User: My target is the His-Xaa-Ser system protein HxsD from Chlamydiota, possibly a single domain of it, and my binder is an antibody Fv.

Target: MKKTIKELEDNRLLLCLKKEVYTTEAIYASTYKFTKKCTIFIDPLDDQTLGIYFELKLASSNEELMIIAKDFCNELIEQQLRITLEKKFSNLKEVIVKQAFSPISNIKSYIKNE

Starting binder: VH: QVQLQQSGAELVKPGASVKLSCKASGYTFTSYRIYWVKQRPGQGLEWIGEIFPEDGKTNFNEKFKSKATLTVDKSSSTAYMQLSSLTSEDSAVYYCTRYFPISYWGQGTLVTVSA VL: DIQMTQSPASLSVSVGETVTITCRASENIFGQLAWYQQKQGKSPQLLVYAASNLADGVPSRFSGSGSGTQYSLKINSLQSEDFGSYYCQHSFTIPRTFGGGTKLEIK

Here is the predicted structure of the unmutated complex.
Amino acid sequence: MKKTIKELEDNRLLLCLKKEVYTTEAIYASTYKFTKKCTIFIDPLDDQTLGIYFELKLASSNEELMIIAKDFCNELIEQQLRITLEKKFSNLKEVIVKQAFSPISNIKSYIKNE
Amino acid sequence: QVQLQQSGAELVKPGASVKLSCKASGYTFTSYRIYWVKQRPGQGLEWIGEIFPEDGKTNFNEKFKSKATLTVDKSSSTAYMQLSSLTSEDSAVYYCTRYFPISYWGQGTLVTVSA
Amino acid sequence: DIQMTQSPASLSVSVGETVTITCRASENIFGQLAWYQQKQGKSPQLLVYAASNLADGVPSRFSGSGSGTQYSLKINSLQSEDFGSYYCQHSFTIPRTFGGGTKLEIK
Repeated sequence: MKKTIKELEDNRLLLCLKKEVYTTEAIYASTYKFTKKCTIFIDPLDDQTLGIYFELKLASSNEELMIIAKDFCNELIEQQLRITLEKKFSNLKEVIVKQAFSPISNIKSYIKNE
Repeated sequence: QVQLQQSGAELVKPGASVKLSCKASGYTFTSYRIYWVKQRPGQGLEWIGEIFPEDGKTNFNEKFKSKATLTVDKSSSTAYMQLSSLTSEDSAVYYCTRYFPISYWGQGTLVTVSA
Repeated sequence: DIQMTQSPASLSVSVGETVTITCRASENIFGQLAWYQQKQGKSPQLLVYAASNLADGVPSRFSGSGSGTQYSLKINSLQSEDFGSYYCQHSFTIPRTFGGGTKLEIK
């Protein structure tokens, strides 16, 4: 398995991801849908591994946090596929991506961190 | 209740080494990283490095990579930092912290390097 | 390395005033910023994590805000126990750099 979920104290989760498998771009794109429900932290655990910490913004059950982490993993797979497809057709779609992410001023820095 | 209890003050000579300890309690020791911070008298905070107790993996500020060695003893829930080849620049208070995302700090250990 | 530029370096204010301390990162840190308070002779204590989340037990007169490279800690209606030093720290990359600190003194 190229990912690991660890339960932490105080209703927090740590998701460990291999940098080789999941690009920084895919990870950040996947966090966007969850920022209303969760505080999400991305932490370089080592040269090969990123950690993603999840903390619910409102008090709720541990079951809800695990469901959110699993939904994030599914979103991550989907975002990684989209980014791979985008790179395959990069010249045609570059304008669309820039317009879709124009409120995020640092989108180019995300892409360069591959 | 999370507590980090650090070892007592050290008075050491230049060129020697010192090993500082940080005993953790009140949480699952292997689930959280421990990092170390230096504060010279009247100065700000410097991040030294960190260790993940589960696997012993470390990350360092490059400034301290040759100065500090980080280890853990899982059976006693204790983190250690060894400082080598001590100089007067190493005289400081050293803190251990449990990270993340909510940090807890030890009380600090004063190291004084004096001829 | 990401540099954290904290301002002001010191501030002299009276009880009851509102203060704002700022921290600028040399690169985007995506809200991965903490604020610490250090009272004279004591270890630092967490005030704010993830730019805007108050740590447990921190009075609501403290608030954090910001995104990208610009972050602030605001203290409304300053109390006598709030005097001391304040530090920001990012946790986005290694090394996890602190700001230079802000000393908050009684006027």

What is the site like?

Model: It lies mostly on the target's strands, where charged Lys6, Arg12, Asp43 and Asp46 accompany hydrophobic Leu14, Phe41 and Pro44, and a helix adds Tyr28. Numbering is sequential along each chain, and binder residues are marked heavy or light. All structures and outcomes here are computed, not measured. The starting binder, our first working design, cannot be placed reliably on the target, so its contacts are unknown.

User: Does changing heavy tyrosine 27 to leucine and heavy proline 101 to asparagine hurt binding?

Model: Yes, it hurts predicted binding. The mutant has no dependable placement either, so contacts cannot explain the loss.

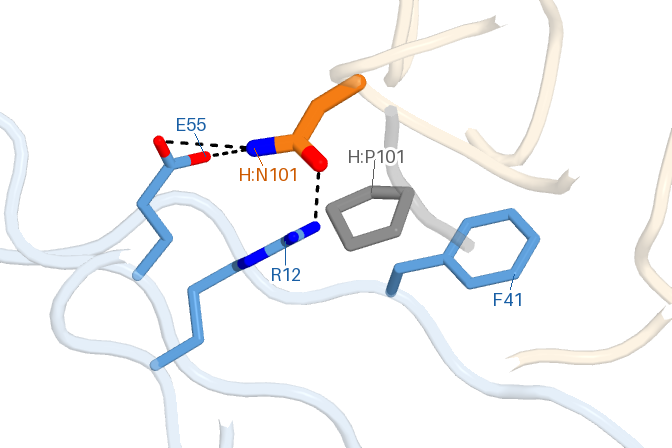
Heavy proline 101 to asparagine is shown with target Arg12, Phe41 and Glu55, the old side chain gray, the new one orange and the target's residues blue. Here and below, any dashes link polar atoms that lie close in one sampled model; some don't hold up in repeat predictions, and the text doesn't count them.

User: Does light threonine 93 to glutamine, with light arginine 96 to histidine, tend to improve or spoil binding?

Model: It tends to spoil it in the prediction. The light chain's third loop probably loses a positive charge, but how that loop meets the target remains uncertain.

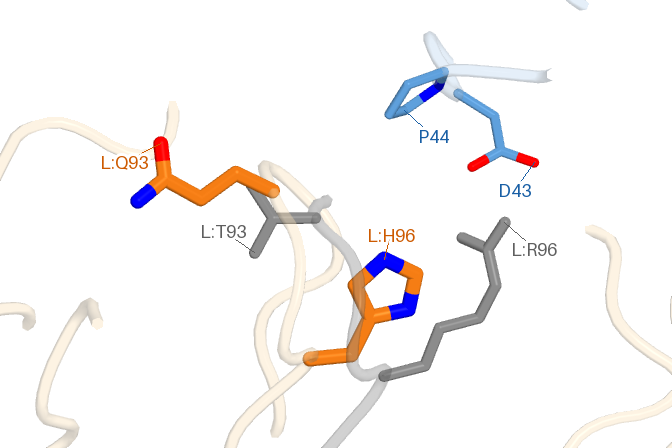
Light arginine 96 to histidine and light threonine 93 to glutamine appear with target Asp43 and Pro44.

User: With heavy serine 31 to tryptophan and light tyrosine 49 to phenylalanine, is affinity lost or gained?

Model: Predicted affinity is lost. One mutation adds bulk and the other removes a framework hydroxyl, and without a trustworthy complex neither can be singled out.

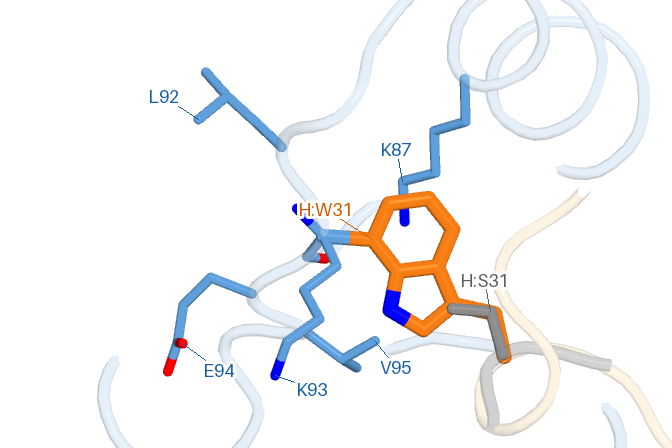
Heavy serine 31 to tryptophan is shown with target Lys87, Leu92 and Glu94, the old binder laid onto the new pose.

User: Is heavy phenylalanine 100 to tyrosine, plus heavy proline 101 to tryptophan, predicted to be an improvement?

Model: No, a step backward. Extra aromatic bulk in the heavy chain's third loop leaves the binder's position unresolved.

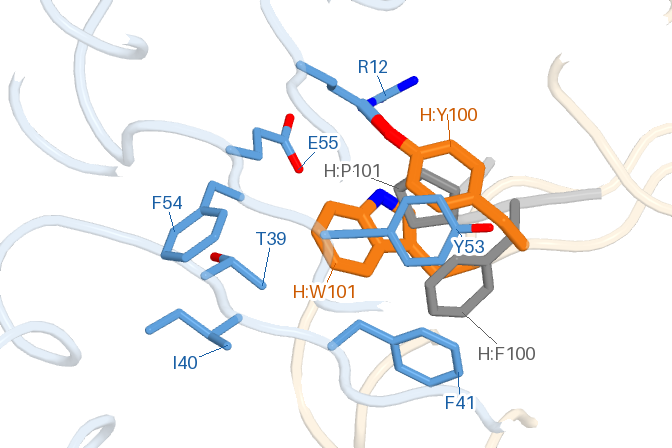
Heavy proline 101 to tryptophan and heavy phenylalanine 100 to tyrosine appear with target Arg12, Phe41 and Tyr53.

User: Does binding survive light phenylalanine 92 to aspartate intact?

Model: No, it is predicted to weaken. A ring gives way to a small acid, but the modelled complex is too uncertain to show why that matters.

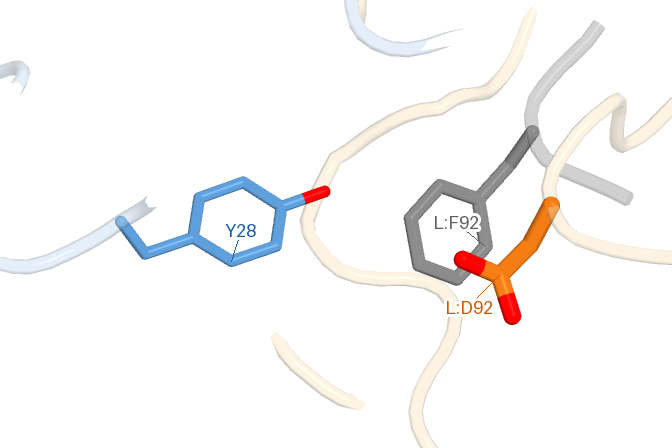
Light phenylalanine 92 to aspartate is shown with target Tyr28.

User: After heavy lysine 57 to tyrosine, light glutamine 32 to methionine and light alanine 50 to tryptophan, does binding go down?

Model: Yes, computed binding goes down. These more hydrophobic loops still find no definite place on the target.

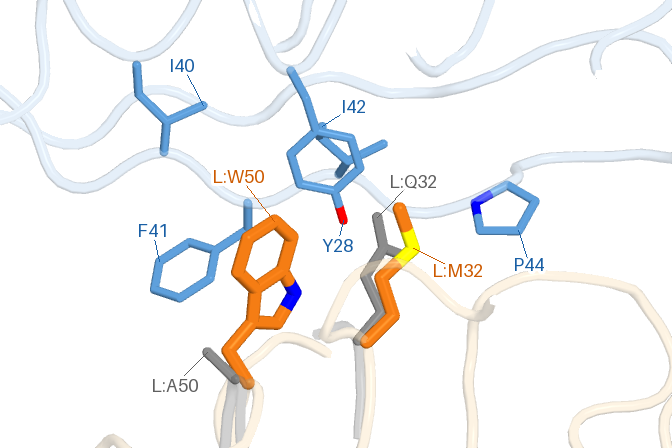
Light glutamine 32 to methionine and light alanine 50 to tryptophan appear with target Tyr28, Phe41 and Ile42, the old binder laid onto the new pose.

User: Does heavy arginine 33 to tryptophan, with heavy glutamate 54 to glycine, hurt binding?

Model: Yes, it is expected to hurt. Both positions lose their charge, though there are no reliable contacts to interpret. The starting binder remains the working design.

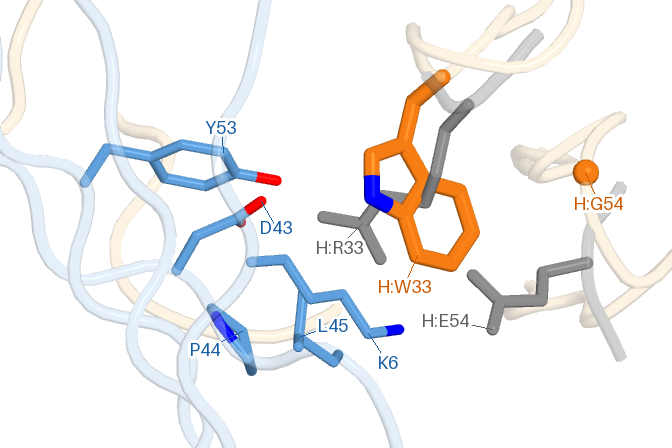
Heavy arginine 33 to tryptophan and heavy glutamate 54 to glycine appear with target Lys6, Asp43 and Leu45.

User: Does heavy arginine 33 to lysine tend to improve or spoil binding?

Model: It tends to improve predicted binding, and this mutant becomes the working design. The binder now has a credible placement, with heavy Lys33 forming a salt bridge to target Asp43 and resting against target Leu45. Arginine is also positive, so lysine's smaller tip may simply fit better beside that acid.

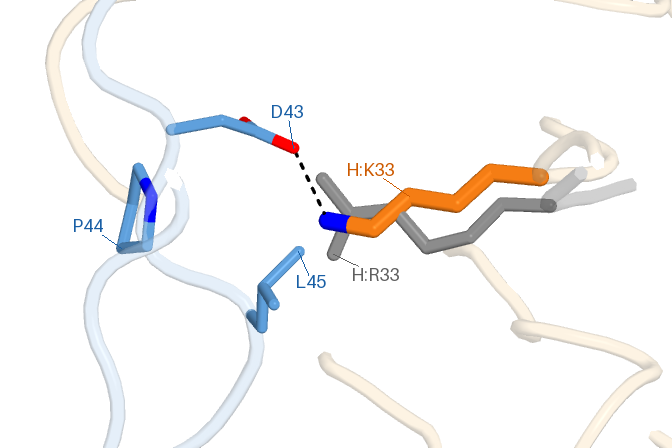
Heavy arginine 33 to lysine is shown with target Asp43, Pro44 and Leu45.

User: Take heavy serine 31 to isoleucine, light phenylalanine 92 to leucine and light isoleucine 94 to serine. The old residues respectively graze target Leu8, lie against Tyr28 and brush Pro44. Is affinity lost or gained?

Model: Much predicted affinity is lost, and the placement becomes uncertain again. Reduced light-chain packing or crowding at heavy position 31 could be responsible.

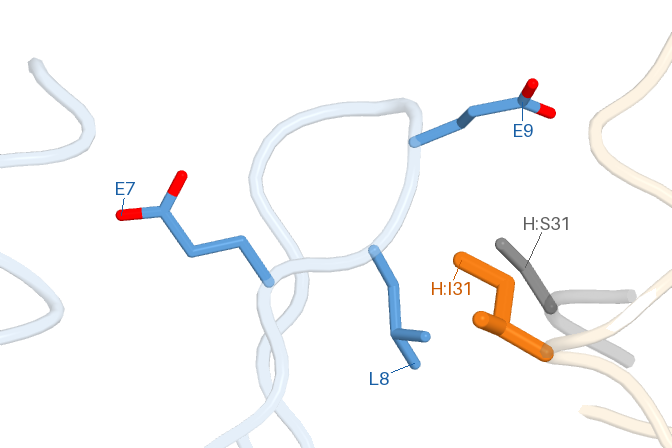
Heavy serine 31 to isoleucine is shown with target Glu7, Leu8 and Glu9, the mutant laid onto the earlier design's pose.

User: Is heavy glutamate 54 to aspartate, with light phenylalanine 30 to lysine, predicted to be an improvement? The glutamate hardly meets target Lys6, and the phenylalanine leans on target Tyr28.

Model: Yes, a large improvement, and both mutations are carried forward. Heavy Asp54 forms a salt bridge with target Lys6, while light Lys30 still lies against target Tyr28. Heavy Ser31 gains hydrogen bonds to target Arg12 and the Glu9 backbone, and heavy Tyr32 to target Asp10, though some packing elsewhere goes. The shorter acid may seat the heavy loops better, but neither mutation is tested alone.

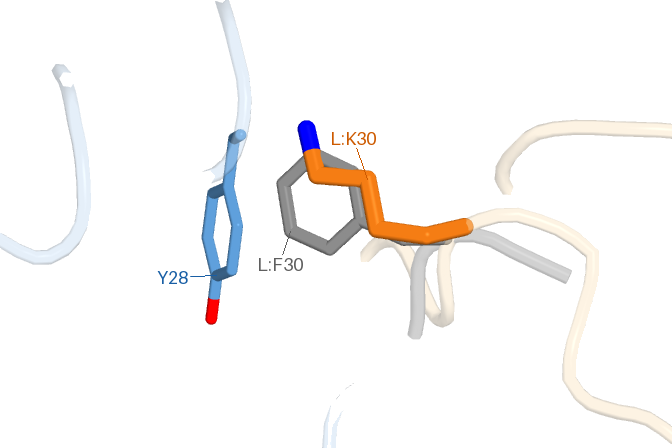
Light phenylalanine 30 to lysine is shown with target Tyr28.

User: Does binding survive heavy tyrosine 32 to glycine intact? The tyrosine hydrogen-bonds to target Asp10 and rests on target Arg12.

Model: No, modelled binding weakens, so the tyrosine stays. Glycine makes no lasting contact, and heavy Ser31 loses its bond to target Glu9. New contacts elsewhere apparently cannot replace the ring and hydroxyl.

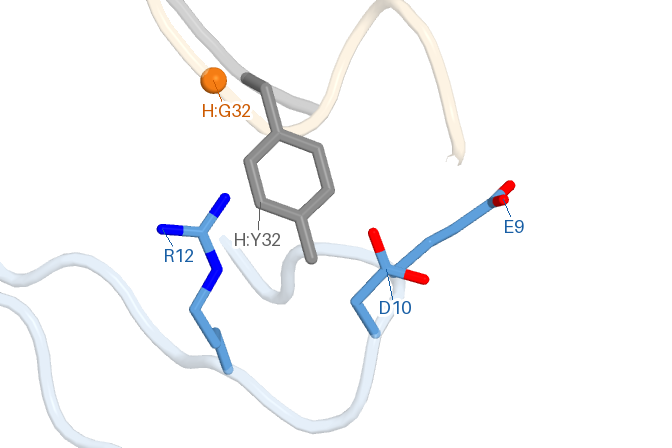
Heavy tyrosine 32 to glycine is shown with target Glu9, Asp10 and Arg12.

User: After light serine 91 to methionine, does binding go down? The serine only skims target Phe41 and Ile42.

Model: Yes, predicted binding drops sharply. Methionine does press against target Phe41, but heavy Ser31 and Tyr32 lose hydrogen bonds to target Glu9, Asp10 and Arg12. Its bulk may shift the whole binder, trading distant polar contacts for local packing.

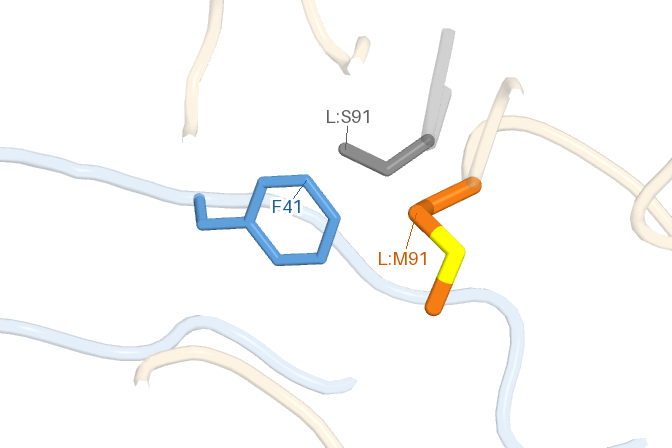
Light serine 91 to methionine is shown with target Phe41.

User: Does heavy phenylalanine 52 to leucine, with light glutamine 32 to tyrosine, hurt binding? The phenylalanine sits on target Leu14. The glutamine contacts target Phe41 and Ile42, hydrogen-bonding to the latter's backbone.

Model: Yes, it badly hurts predicted binding, and the working design stands. No reliable placement remains. Leucine may not replace the flat ring, or tyrosine may be too large to mimic the amide's bond.

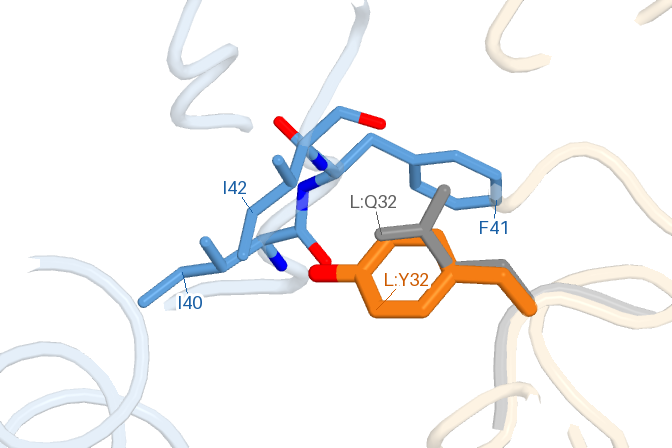
Light glutamine 32 to tyrosine is shown with target Ile40, Phe41 and Ile42, the mutant laid onto the earlier design's pose.

User: Consider heavy serine 31 to glycine, heavy phenylalanine 100 to proline and light isoleucine 94 to leucine. On the target, the serine bonds to Glu9 and Arg12, the phenylalanine lies against Phe41 and Tyr53, and the isoleucine brushes Pro44. Does this improve or spoil binding?

Model: It improves computed binding, and all three join the working design. Heavy Gly31 keeps the bond to target Arg12, which needs only its backbone, and heavy Pro100 still meets the same rings. Light Leu94 settles against target Pro44 and Asp46. Heavy Thr28 takes over from heavy Tyr32 in bonding to target Asp10, and heavy Tyr99 gains a hydrogen bond to target Asp43. A stiffer loop or the leucine's fit may help, but their effects cannot be separated.

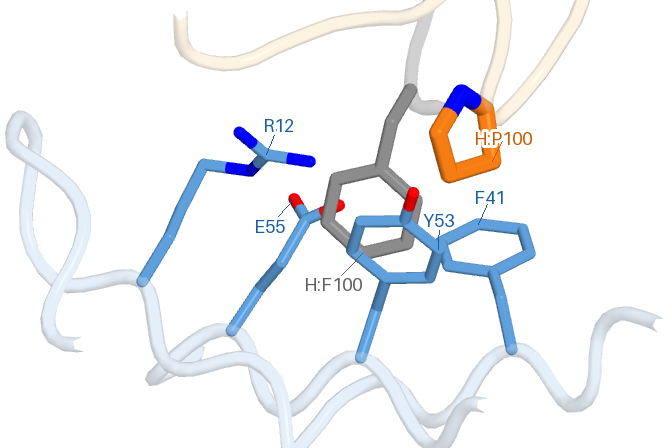
Heavy phenylalanine 100 to proline is shown with target Arg12, Phe41 and Tyr53.

User: With light threonine 93 to glutamate, is affinity lost or gained? The threonine just grazes target Pro44.

Model: Neither, as predicted affinity is about level, and the threonine stays. Glutamate makes the same faint contact, suggesting this side chain contributes little.

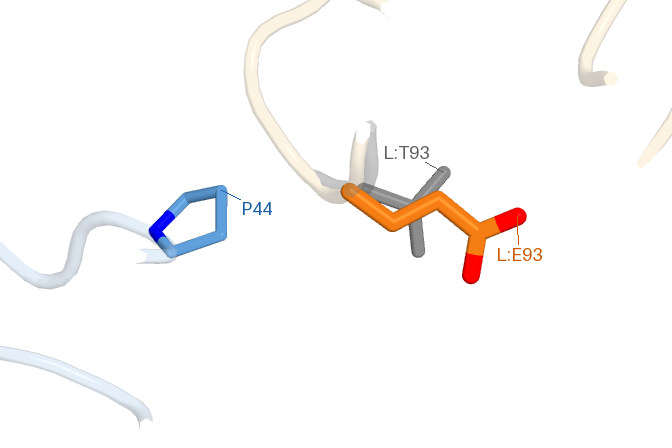
Light threonine 93 to glutamate is shown with target Pro44.

User: Take heavy glycine 31 to arginine, heavy aspartate 55 to serine and light threonine 93 to aspartate. On the target, the glycine bonds to Arg12, the heavy-chain aspartate pairs with Lys6, and the threonine skims Pro44. Is this predicted to be an improvement?

Model: No, a large step backward, with no dependable placement. Plausible causes are removing the salt bridge and putting a bulky positive residue near target Arg12, though neither is isolated.

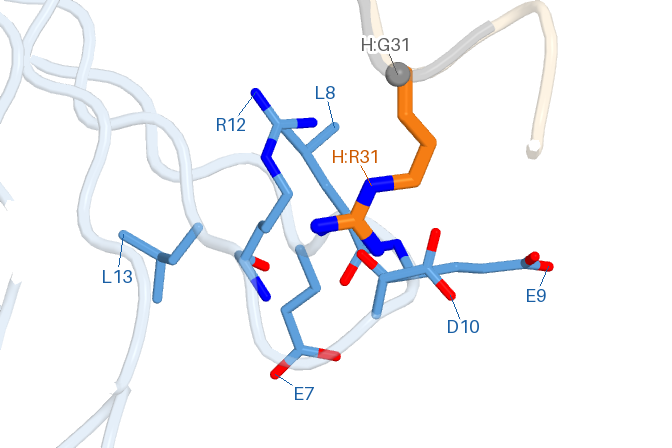
Heavy glycine 31 to arginine is shown with target Glu9, Asp10 and Arg12, the mutant laid onto the earlier design's pose.

User: After heavy tyrosine 35 to leucine and light phenylalanine 92 to aspartate, does binding go down? The tyrosine scarcely reaches target Asp43, and the phenylalanine rests on target Thr24 and Tyr28.

Model: No, predicted binding goes up instead, and this becomes the working design. Heavy Leu35 has no persistent target contact, and light Asp92 only brushes target Tyr28 and Pro44, so contacts do not explain the gain. The same light mutation alone sets the starting binder back, so its effect may depend on context, or the leucine may outweigh it.

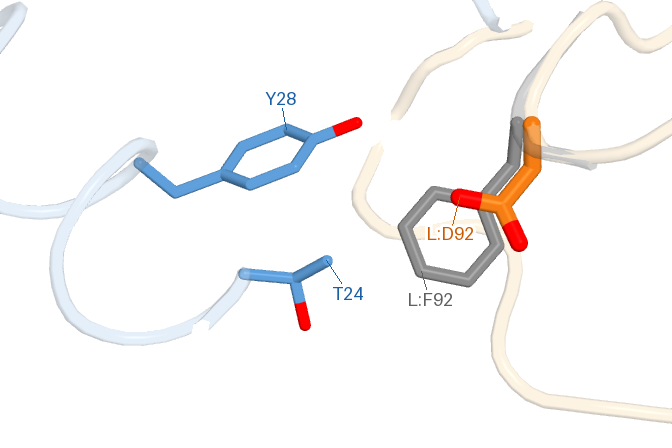
Light phenylalanine 92 to aspartate is shown with target Thr24 and Tyr28.

User: Which design is best overall?

Model: This working design, which has a confidently modelled interface and is predicted to bind far better than the start. It carries heavy Gly31, Lys33, Leu35, Asp54 and Pro100, with light Lys30, Asp92 and Leu94.

Its sequence: VH: QVQLQQSGAELVKPGASVKLSCKASGYTFTGYKILWVKQRPGQGLEWIGEIFPDDGKTNFNEKFKSKATLTVDKSSSTAYMQLSSLTSEDSAVYYCTRYPPISYWGQGTLVTVSA VL: DIQMTQSPASLSVSVGETVTITCRASENIKGQLAWYQQKQGKSPQLLVYAASNLADGVPSRFSGSGSGTQYSLKINSLQSEDFGSYYCQHSDTLPRTFGGGTKLEIK

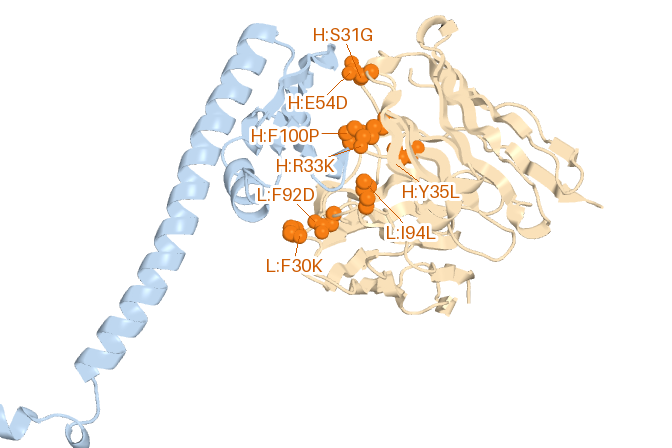
The whole final complex shows the target in pale blue and the binder in pale orange, with side chains that differ from the start as orange spheres.

User: What does this target want from a binder?

Model: The predictions favor well-fitted complementary charges. Heavy Lys33, the only gain traced to a single mutation, joins light Arg96 and heavy Tyr99 at target Asp43. Heavy Asp54 and Asp55 pair with target Lys6, and heavy Lys57 with target Asp46.

They also favor rings and other hydrophobic groups for packing: heavy Pro100, heavy Pro101 and light Tyr49 on target Phe41, heavy Phe52 on target Leu14, and light Leu94 on target Pro44. Target Arg12 suits a small residue at heavy 31 beside tyrosine at heavy 32, and the target's Ile42 backbone suits the amide of light Gln32.

They disfavor stripping the side chain from heavy Tyr32 or enlarging light Ser91 to methionine. Bulk at heavy 31 and removal of the paired charges also look unfavorable, though that evidence comes only from combined mutations.